Mutations in an antibody Fv directed at a Chloroflexota peptidase A2 domain

The target was a peptidase A2 domain-containing protein from a Chloroflexota bacterium, possibly a single domain of it. The site comprised several β-strands and a short acidic loop joining two of them. Every structure and statement about binding here comes from computational prediction rather than experiment.

Target sequence: MTRRFSGRLSRGGLRPHPELDQVGRPMINLVVASGQRRGQVSFMIDTGADFTIVAPRRTRELFGTEIDYGAVLPSRRLPIAGIGPGTVDTIIQRVGLLMTDDDGAVFRLSQTMLFAVPRTGAAGHWRVPSVLGRDVLRRFELRLSYDPPTVSLILND

Starting Fv: VH: QVQLVQSGAEVKKPGSSVKVSCKASGYTSTNYLDNWVRQAPGQGLEWMGRINPYLGTTDYNGKFKGRVTITADKSTSTAYMELSSLRSEDTAVYYCARLELELSNPMYWGQGTLVTVSS VL: DIVMTQTPLSLPVTPGEPASISCRSSKSSVRKYRENNLYWYLQKPGQSPQLLIYQASVRFSGVPDRFSGSGSGTDFTLKISRVEAEDVGVYYCAQLHRKTITFGGGTKVEIK

The predicted pose of the binder on its target:
Amino acid sequence: MTRRFSGRLSRGGLRPHPELDQVGRPMINLVVASGQRRGQVSFMIDTGADFTIVAPRRTRELFGTEIDYGAVLPSRRLPIAGIGPGTVDTIIQRVGLLMTDDDGAVFRLSQTMLFAVPRTGAAGHWRVPSVLGRDVLRRFELRLSYDPPTVSLILND
Amino acid sequence: QVQLVQSGAEVKKPGSSVKVSCKASGYTSTNYLDNWVRQAPGQGLEWMGRINPYLGTTDYNGKFKGRVTITADKSTSTAYMELSSLRSEDTAVYYCARLELELSNPMYWGQGTLVTVSS
Amino acid sequence: DIVMTQTPLSLPVTPGEPASISCRSSKSSVRKYRENNLYWYLQKPGQSPQLLIYQASVRFSGVPDRFSGSGSGTDFTLKISRVEAEDVGVYYCAQLHRKTITFGGGTKVEIK
């Protein structure tokens, strides 16, 4: 049985340089569930990323409170460099990743993901969308086409 | 949160057709299923069919296949259901119901459209 | 094709007491990595159906916590911990399977 999870190609991620933003980025909307909390996250599909990371705004929305990074167990913390200046703090959390195929079937993956910690009072510096990395993508066939412009994850079971 | 607003009540003669519209507003998404469900007076709910406007695909309840045509206009976020060869038994309230795939399947209902088929 | 069987068909209640409605599907949807697309709706007199529960147990936004859904496979239950006068109406379960939605026959909840 082939299951299709459709995304879309989206422009606008390179706003300072619109001349470079002539193609769409592959995006897919999924639901992240943690306990009683759930929320939609728009992920950029990124075969170059090892890990799936939720951007700070969505982290705040999902958890509903300011996160005290220092109060999180050290084994659940991971600072990440390479996104703008300095490091970005993340929290490692096991969540439900809910994926709905084009026919309405809902699949739940138990997935350990990184959640970027939002910062108060400081200038924001996370400027990329949430990223769906190879830790999730390895479960699917990824189909990406620009003619016609389509993107999908395919599950054959 | 999506809000669905349907066209007004209609009175039709047997043998004619009716086309009910369903316009979505508020939250917009790319991937959803617009379902049509009817309820005859004093009866339960009966699924008629659906459309995926992104893919352009339709699926119909075999009971209605041949008389029901479901279409969508993505530019106005509006779905349409046309029921042809009307009979008195088609008197019912017709609902659109949107299944939001990108939110893991909550379903939002329109207010309903009464269609009365009488001689 | 799926058949959805609701029991009871009629449920007279006294306000403040609990209520329980059962829904049985003729086809199990329990599979690895799969969620149940099982819904509970309330249709108050003269109104459109309103969503209470989706995915068998997830309360829809704005639904009071006195409503809870449970169950898996073929057997599902909606519970109302303390029935209020505004809870009267017809309750429907529904299941999305493959490409179709099948509704239960309904349970009329009314005040004794």

Numbering is sequential along each chain. Antibody residues are labelled heavy or light, and unlabelled residues belong to the target. Each design was compared with the template, the best design up to that point.

The first design changed light valine 58 to glutamate and light arginine 98 to histidine. The valine had rested against Arg38, while the arginine had no stable contact. Predicted binding was reduced. Light Glu58 formed a salt bridge with Arg38, and light His98 grazed Met1 and Asp103, so the contacts do not explain the decline.

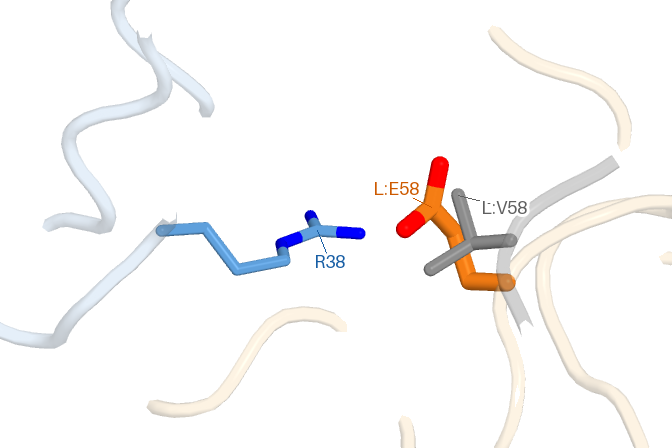
Light valine 58 to glutamate beside Arg38, with the old side chain gray, the new one orange and target residues blue. Dashes in these pictures mark polar contacts in a single prediction; a bond that most other predictions lack is treated as absent in the text.

Heavy arginine 50 to serine was next paired with heavy serine 104 to alanine. The arginine had bound Asp103 through a salt bridge and a hydrogen bond to its backbone, and the serine had touched Val31 and Leu98. The modelled interface deteriorated. The alanine kept both contacts, but heavy Ser50 lost its hold on the acidic loop, the likelier cost even though light Lys99 gained a salt bridge to Asp103.

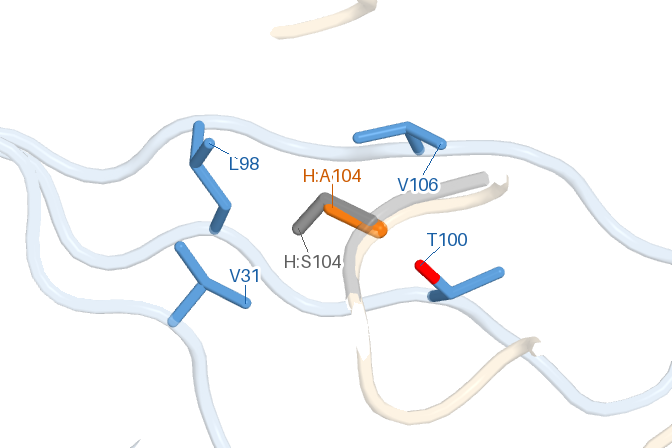
Heavy serine 104 to alanine, with Val31, Leu98, Thr100 and Val106.

The third design combined heavy asparagine 31 to arginine, heavy glutamate 102 to aspartate and light asparagine 37 to glutamine. The original residues had, respectively, brushed Ser6, hydrogen-bonded to Asn29 and Gln40, and hydrogen-bonded to the Gly104 backbone. Predicted binding improved, and this became the template. Heavy Arg31 bonded to the backbones of Ser6, Thr100 and Asp101 and paired with Asp102, although heavy Arg50 lost its salt bridge. The aspartate preserved the glutamate's contacts, and light Gln37 additionally reached Val106. A long cationic donor plausibly suits this acidic region, but no mutation was tested alone.

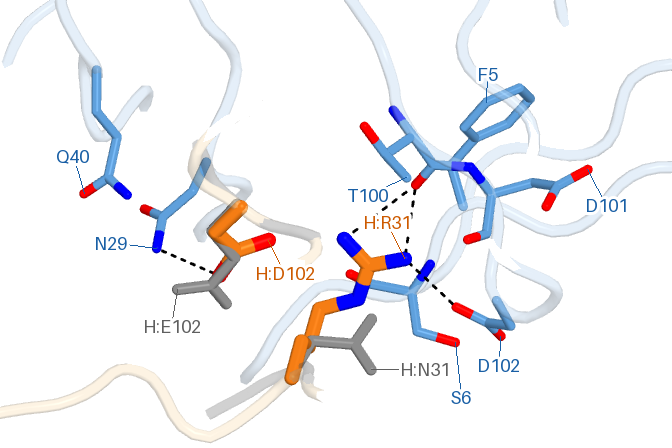
Heavy glutamate 102 to aspartate and heavy asparagine 31 to arginine, with Ser6, Asn29, Gln40, Thr100, Asp101 and Asp102.

Heavy leucine 101, which lay against Thr100 and Asp102, was then mutated to isoleucine, alongside light tyrosine 54 to proline and light valine 58 to methionine, both near Arg38. The modelled interface deteriorated sharply. The isoleucine retained Thr100 but lost Asp102, while the light positions contacted Arg38 much as before. Proline may also have strained the framework.

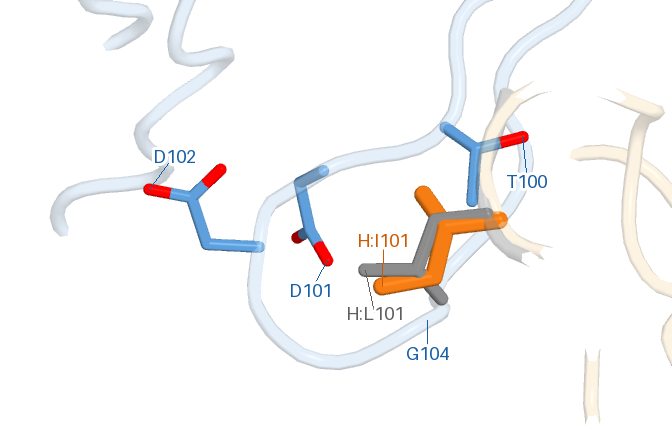
Heavy leucine 101 to isoleucine, with Thr100, Asp101, Asp102 and Gly104.

The fifth design changed heavy aspartate 102, the partner of Asn29 and Gln40, to proline, and light arginine 34, which lay on Phe107 near Arg3, to phenylalanine. Together these were expected to reduce affinity greatly. Both new residues made packing contacts, but the hydrogen bonds to Asn29 and Gln40 disappeared, and heavy Arg31 lost its three backbone bonds while gaining one to Gly7. Packing apparently could not replace this polar network.

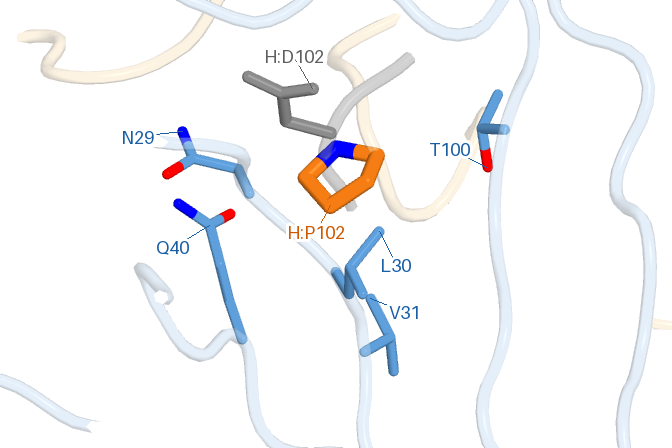
Heavy aspartate 102 to proline, with Asn29, Leu30, Val31, Gln40 and Thr100.

Heavy leucine 55 to alanine, heavy serine 104 to aspartate and light glutamate 35 to aspartate followed. The leucine had touched Asp102 and the serine Leu98, while the glutamate had contacted Leu98, Val106 and Arg108. Predicted binding fell. The alanine lost contact, heavy Asp104 paired with Arg38 instead, and light Asp35 kept the Arg108 salt bridge but lost the main-chain bond to Val106. Ion pairs seemed a poor exchange for packing and strand pairing.

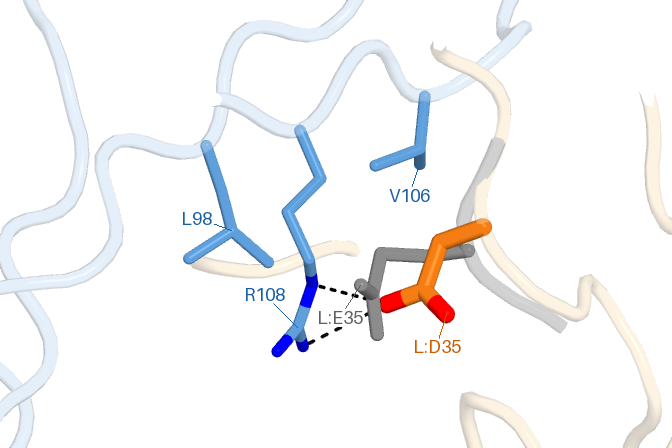
Light glutamate 35 to aspartate, with Leu98, Val106 and Arg108.

The seventh design changed light arginine 34 and light glutamate 35 to valines. The former had lain on Phe107 near the like charge of Arg3, and the latter had made the contacts just described. The modelled interface improved, making this the new template. Light Val34 still touched Phe107, and light Val35 kept its packing and main-chain bond with Val106, though it gave up Leu98 and Arg108. Relief of repulsion and valine's preference for strand geometry may both have contributed.

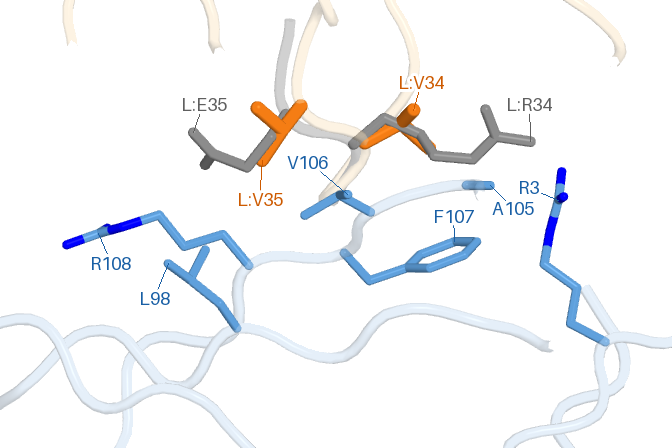
Light glutamate 35 and light arginine 34 to valines, with Arg3, Val106, Phe107 and Arg108.

Heavy aspartate 102 to serine, heavy serine 104 to phenylalanine and light glutamine 55 to tyrosine came next. These positions had engaged Asn29 and Gln40, Val31, and Arg38, respectively. Predicted binding dropped steeply. The new serine only skimmed Gln40, the phenylalanine lay against Arg38, and the tyrosine against Val106. Losing the hydrogen bonds to Asn29, Gln40 and Arg38 probably outweighed the aromatic packing.

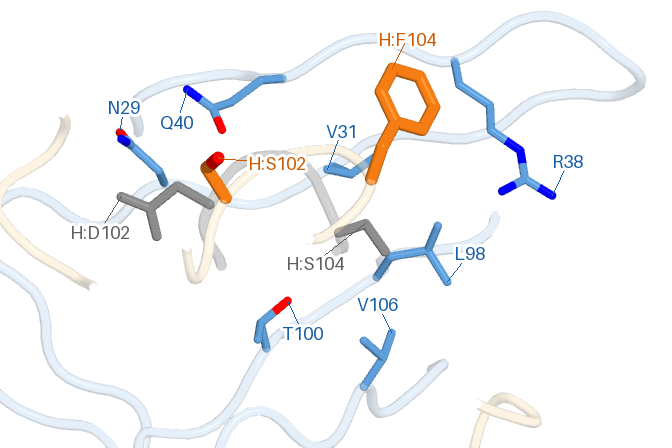
Heavy serine 104 to phenylalanine and heavy aspartate 102 to serine, with Asn29, Val31, Arg38 and Gln40.

The ninth design carried heavy leucine 101 to tyrosine, heavy asparagine 105 to leucine and light valine 34 to arginine. The leucine and asparagine had hydrogen-bonded to Thr100 and Gly104, and the valine had touched Phe107. A large loss of affinity was predicted. Both bonds vanished, and although the tyrosine reached the Asp101 and Asp102 backbones, heavy Arg31 lost two bonds, suggesting competition for the loop. Light Arg34 also restored the like charge near Arg3.

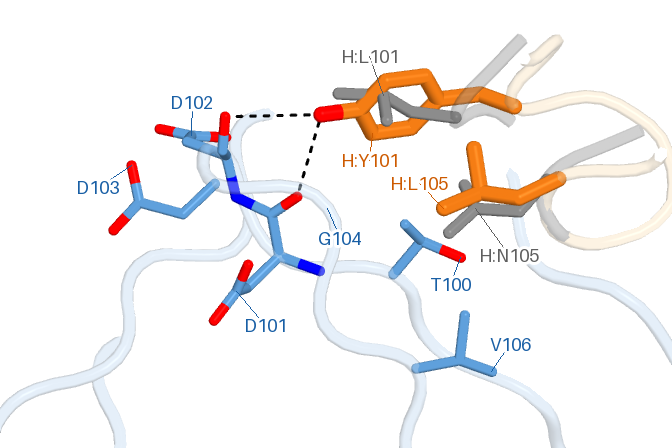
Heavy leucine 101 to tyrosine and heavy asparagine 105 to leucine, with Thr100, Asp101, Asp102, Gly104 and Val106.

Heavy arginine 50 and heavy aspartate 102 were then mutated to tyrosines, and light glutamine 37 to phenylalanine. They had hydrogen-bonded to Asp103, to Asn29 and Gln40, and to Gly104, respectively. Predicted binding was greatly reduced. The complex could not be modelled with confidence, so it is only a conjecture that three rings were too bulky for these polar sites.

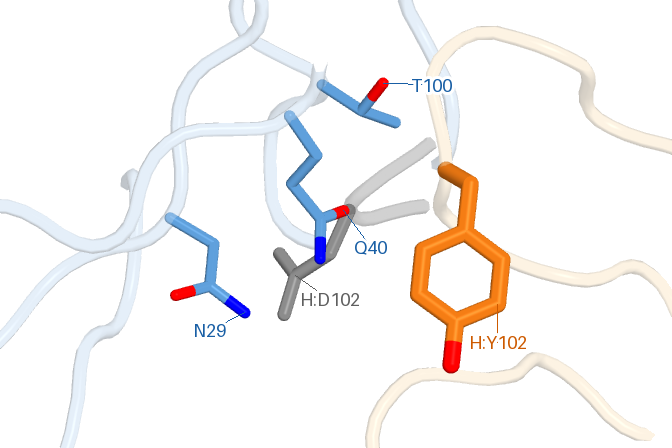
Heavy aspartate 102 to tyrosine, with Asn29, Gln40 and Thr100.

The eleventh design changed heavy leucine 103, which rested on Gln40, to glycine, and light valine 35, the partner of Val106, back to glutamate. This was expected to reduce affinity. The glutamate regained Leu98 and Arg108 contacts, but the glycine hardly reached the target, and heavy Asp102 lost its bond to Gln40. A looser CDR-H3 or the loss of valine could each be responsible.

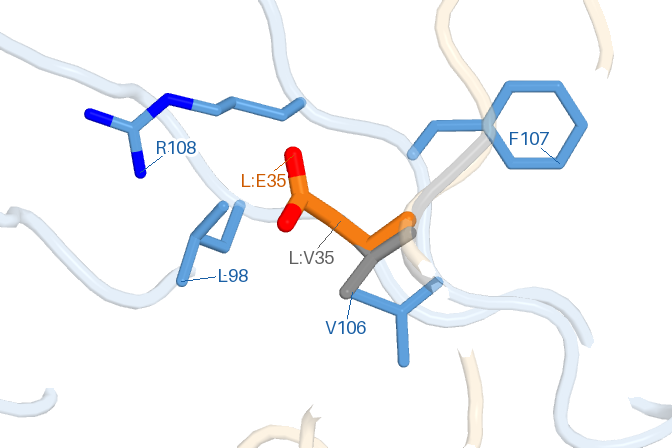
Light valine 35 to glutamate, with Leu98, Val106, Phe107 and Arg108.

Heavy leucine 33 to glutamate was combined with light tyrosine 54 to phenylalanine. The leucine had lightly touched Asp102, Asp103 and Gly104, and the tyrosine Arg38. The modelled interface deteriorated severely. The Fv shifted, neither new residue held a contact, and heavy Arg31 and heavy Arg50 each lost a hydrogen bond. Repulsion between the glutamate and the acidic loop is a plausible cause.

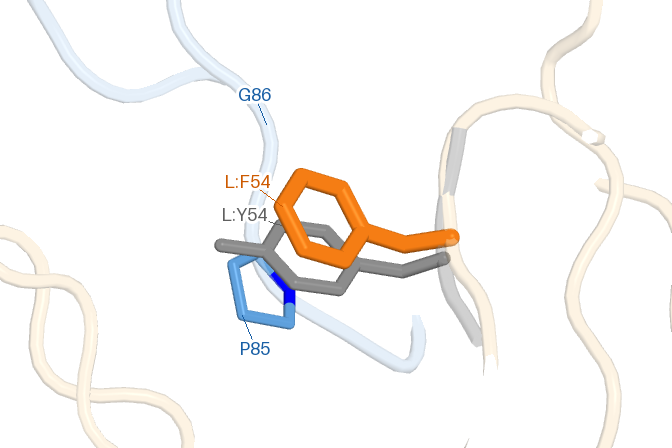
Light tyrosine 54 to phenylalanine, with Pro85 and Gly86 and the old binder superimposed on the new pose.

The thirteenth design changed light glutamine 37 to lysine, light glutamine 55 to tyrosine and light valine 58 to threonine. The first had contacted Gly104 and Val106, and the others Arg38. Predicted binding was much reduced. The lysine preserved its predecessor's contacts, but Arg38 was largely released and three heavy-chain hydrogen bonds were lost. As in the eighth design, light Tyr55 failed to bond to Arg38, which may have contributed.

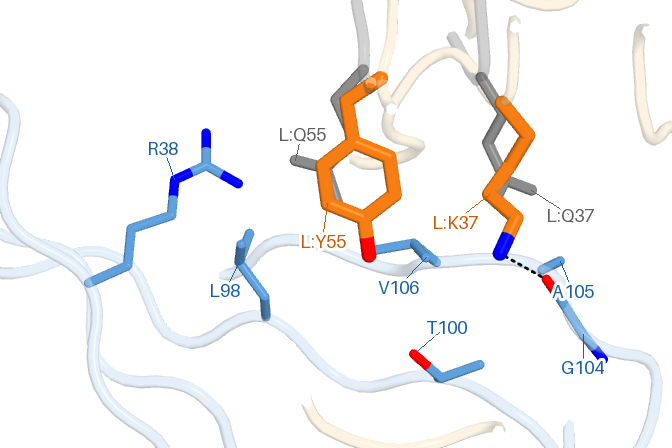
Light glutamine 37 to lysine and light glutamine 55 to tyrosine, with Arg38, Gly104 and Val106.

Heavy leucine 55 to tyrosine and heavy leucine 103 to glutamate replaced residues lying against Asp102 and Gln40, respectively. Predicted binding was essentially unchanged. The tyrosine hydrogen-bonded to Arg4, Ser6 and Asp102, whereas the glutamate made only marginal contact and heavy Asp102 again lost its bond to Gln40. A gain and a loss may have cancelled.

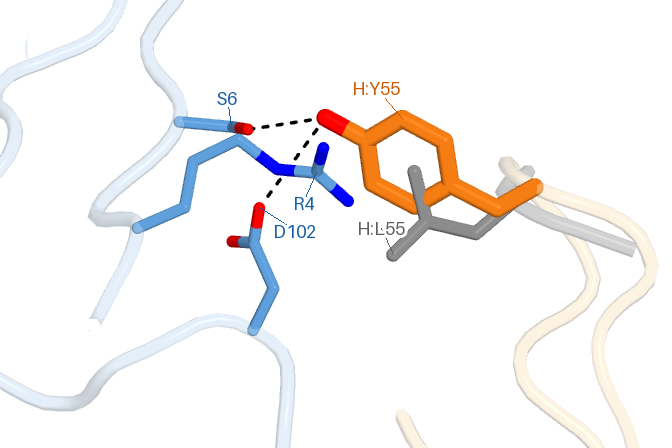
Heavy leucine 55 to tyrosine, with Arg4, Ser6 and Asp102.

The seventh design was therefore the best overall, with a confidently modelled interface and predicted binding far above that of the starting Fv. It carried heavy Arg31, heavy Asp102, light Val34, light Val35 and light Gln37.

Final Fv: VH: QVQLVQSGAEVKKPGSSVKVSCKASGYTSTRYLDNWVRQAPGQGLEWMGRINPYLGTTDYNGKFKGRVTITADKSTSTAYMELSSLRSEDTAVYYCARLELDLSNPMYWGQGTLVTVSS VL: DIVMTQTPLSLPVTPGEPASISCRSSKSSVRKYVVNQLYWYLQKPGQSPQLLIYQASVRFSGVPDRFSGSGSGTDFTLKISRVEAEDVGVYYCAQLHRKTITFGGGTKVEIK

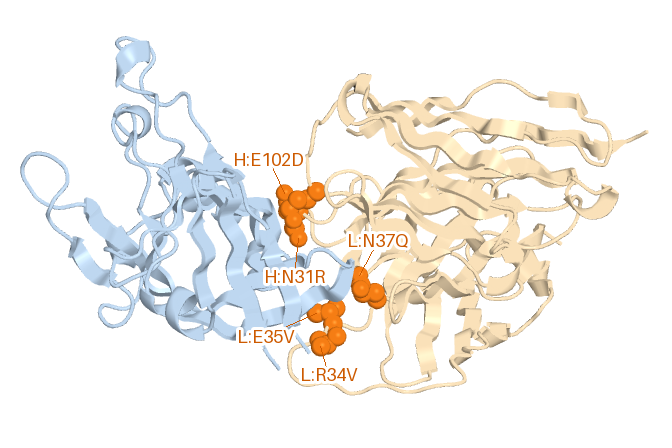
The final complex, with the target pale blue, the binder pale orange and side chains that differ from the start as orange spheres.

Although the mutations were always tested in groups, the predictions favored a consistent arrangement. Around the acidic loop, they favored arginines at heavy 31 and 50, leucine at heavy 101, and amides at heavy 105 and light 37 bonding to the Gly104 backbone. Asn29 and Gln40 were best met by aspartate at heavy 102, supported by leucine at heavy 103 and a small serine at heavy 104. Along the strand from Val106 to Arg108, the models preferred main-chain pairing through light 33 and 35, with valines at light 34 and 35, while Arg38 was served by light Gln55 and light Val58. The predictions argued against a positive charge at light 34, an acid at heavy 33, proline at heavy 102 or light 54, and bulky rings in place of the central hydrogen-bonding residues. New salt bridges to Arg38 did not accompany better predicted binding.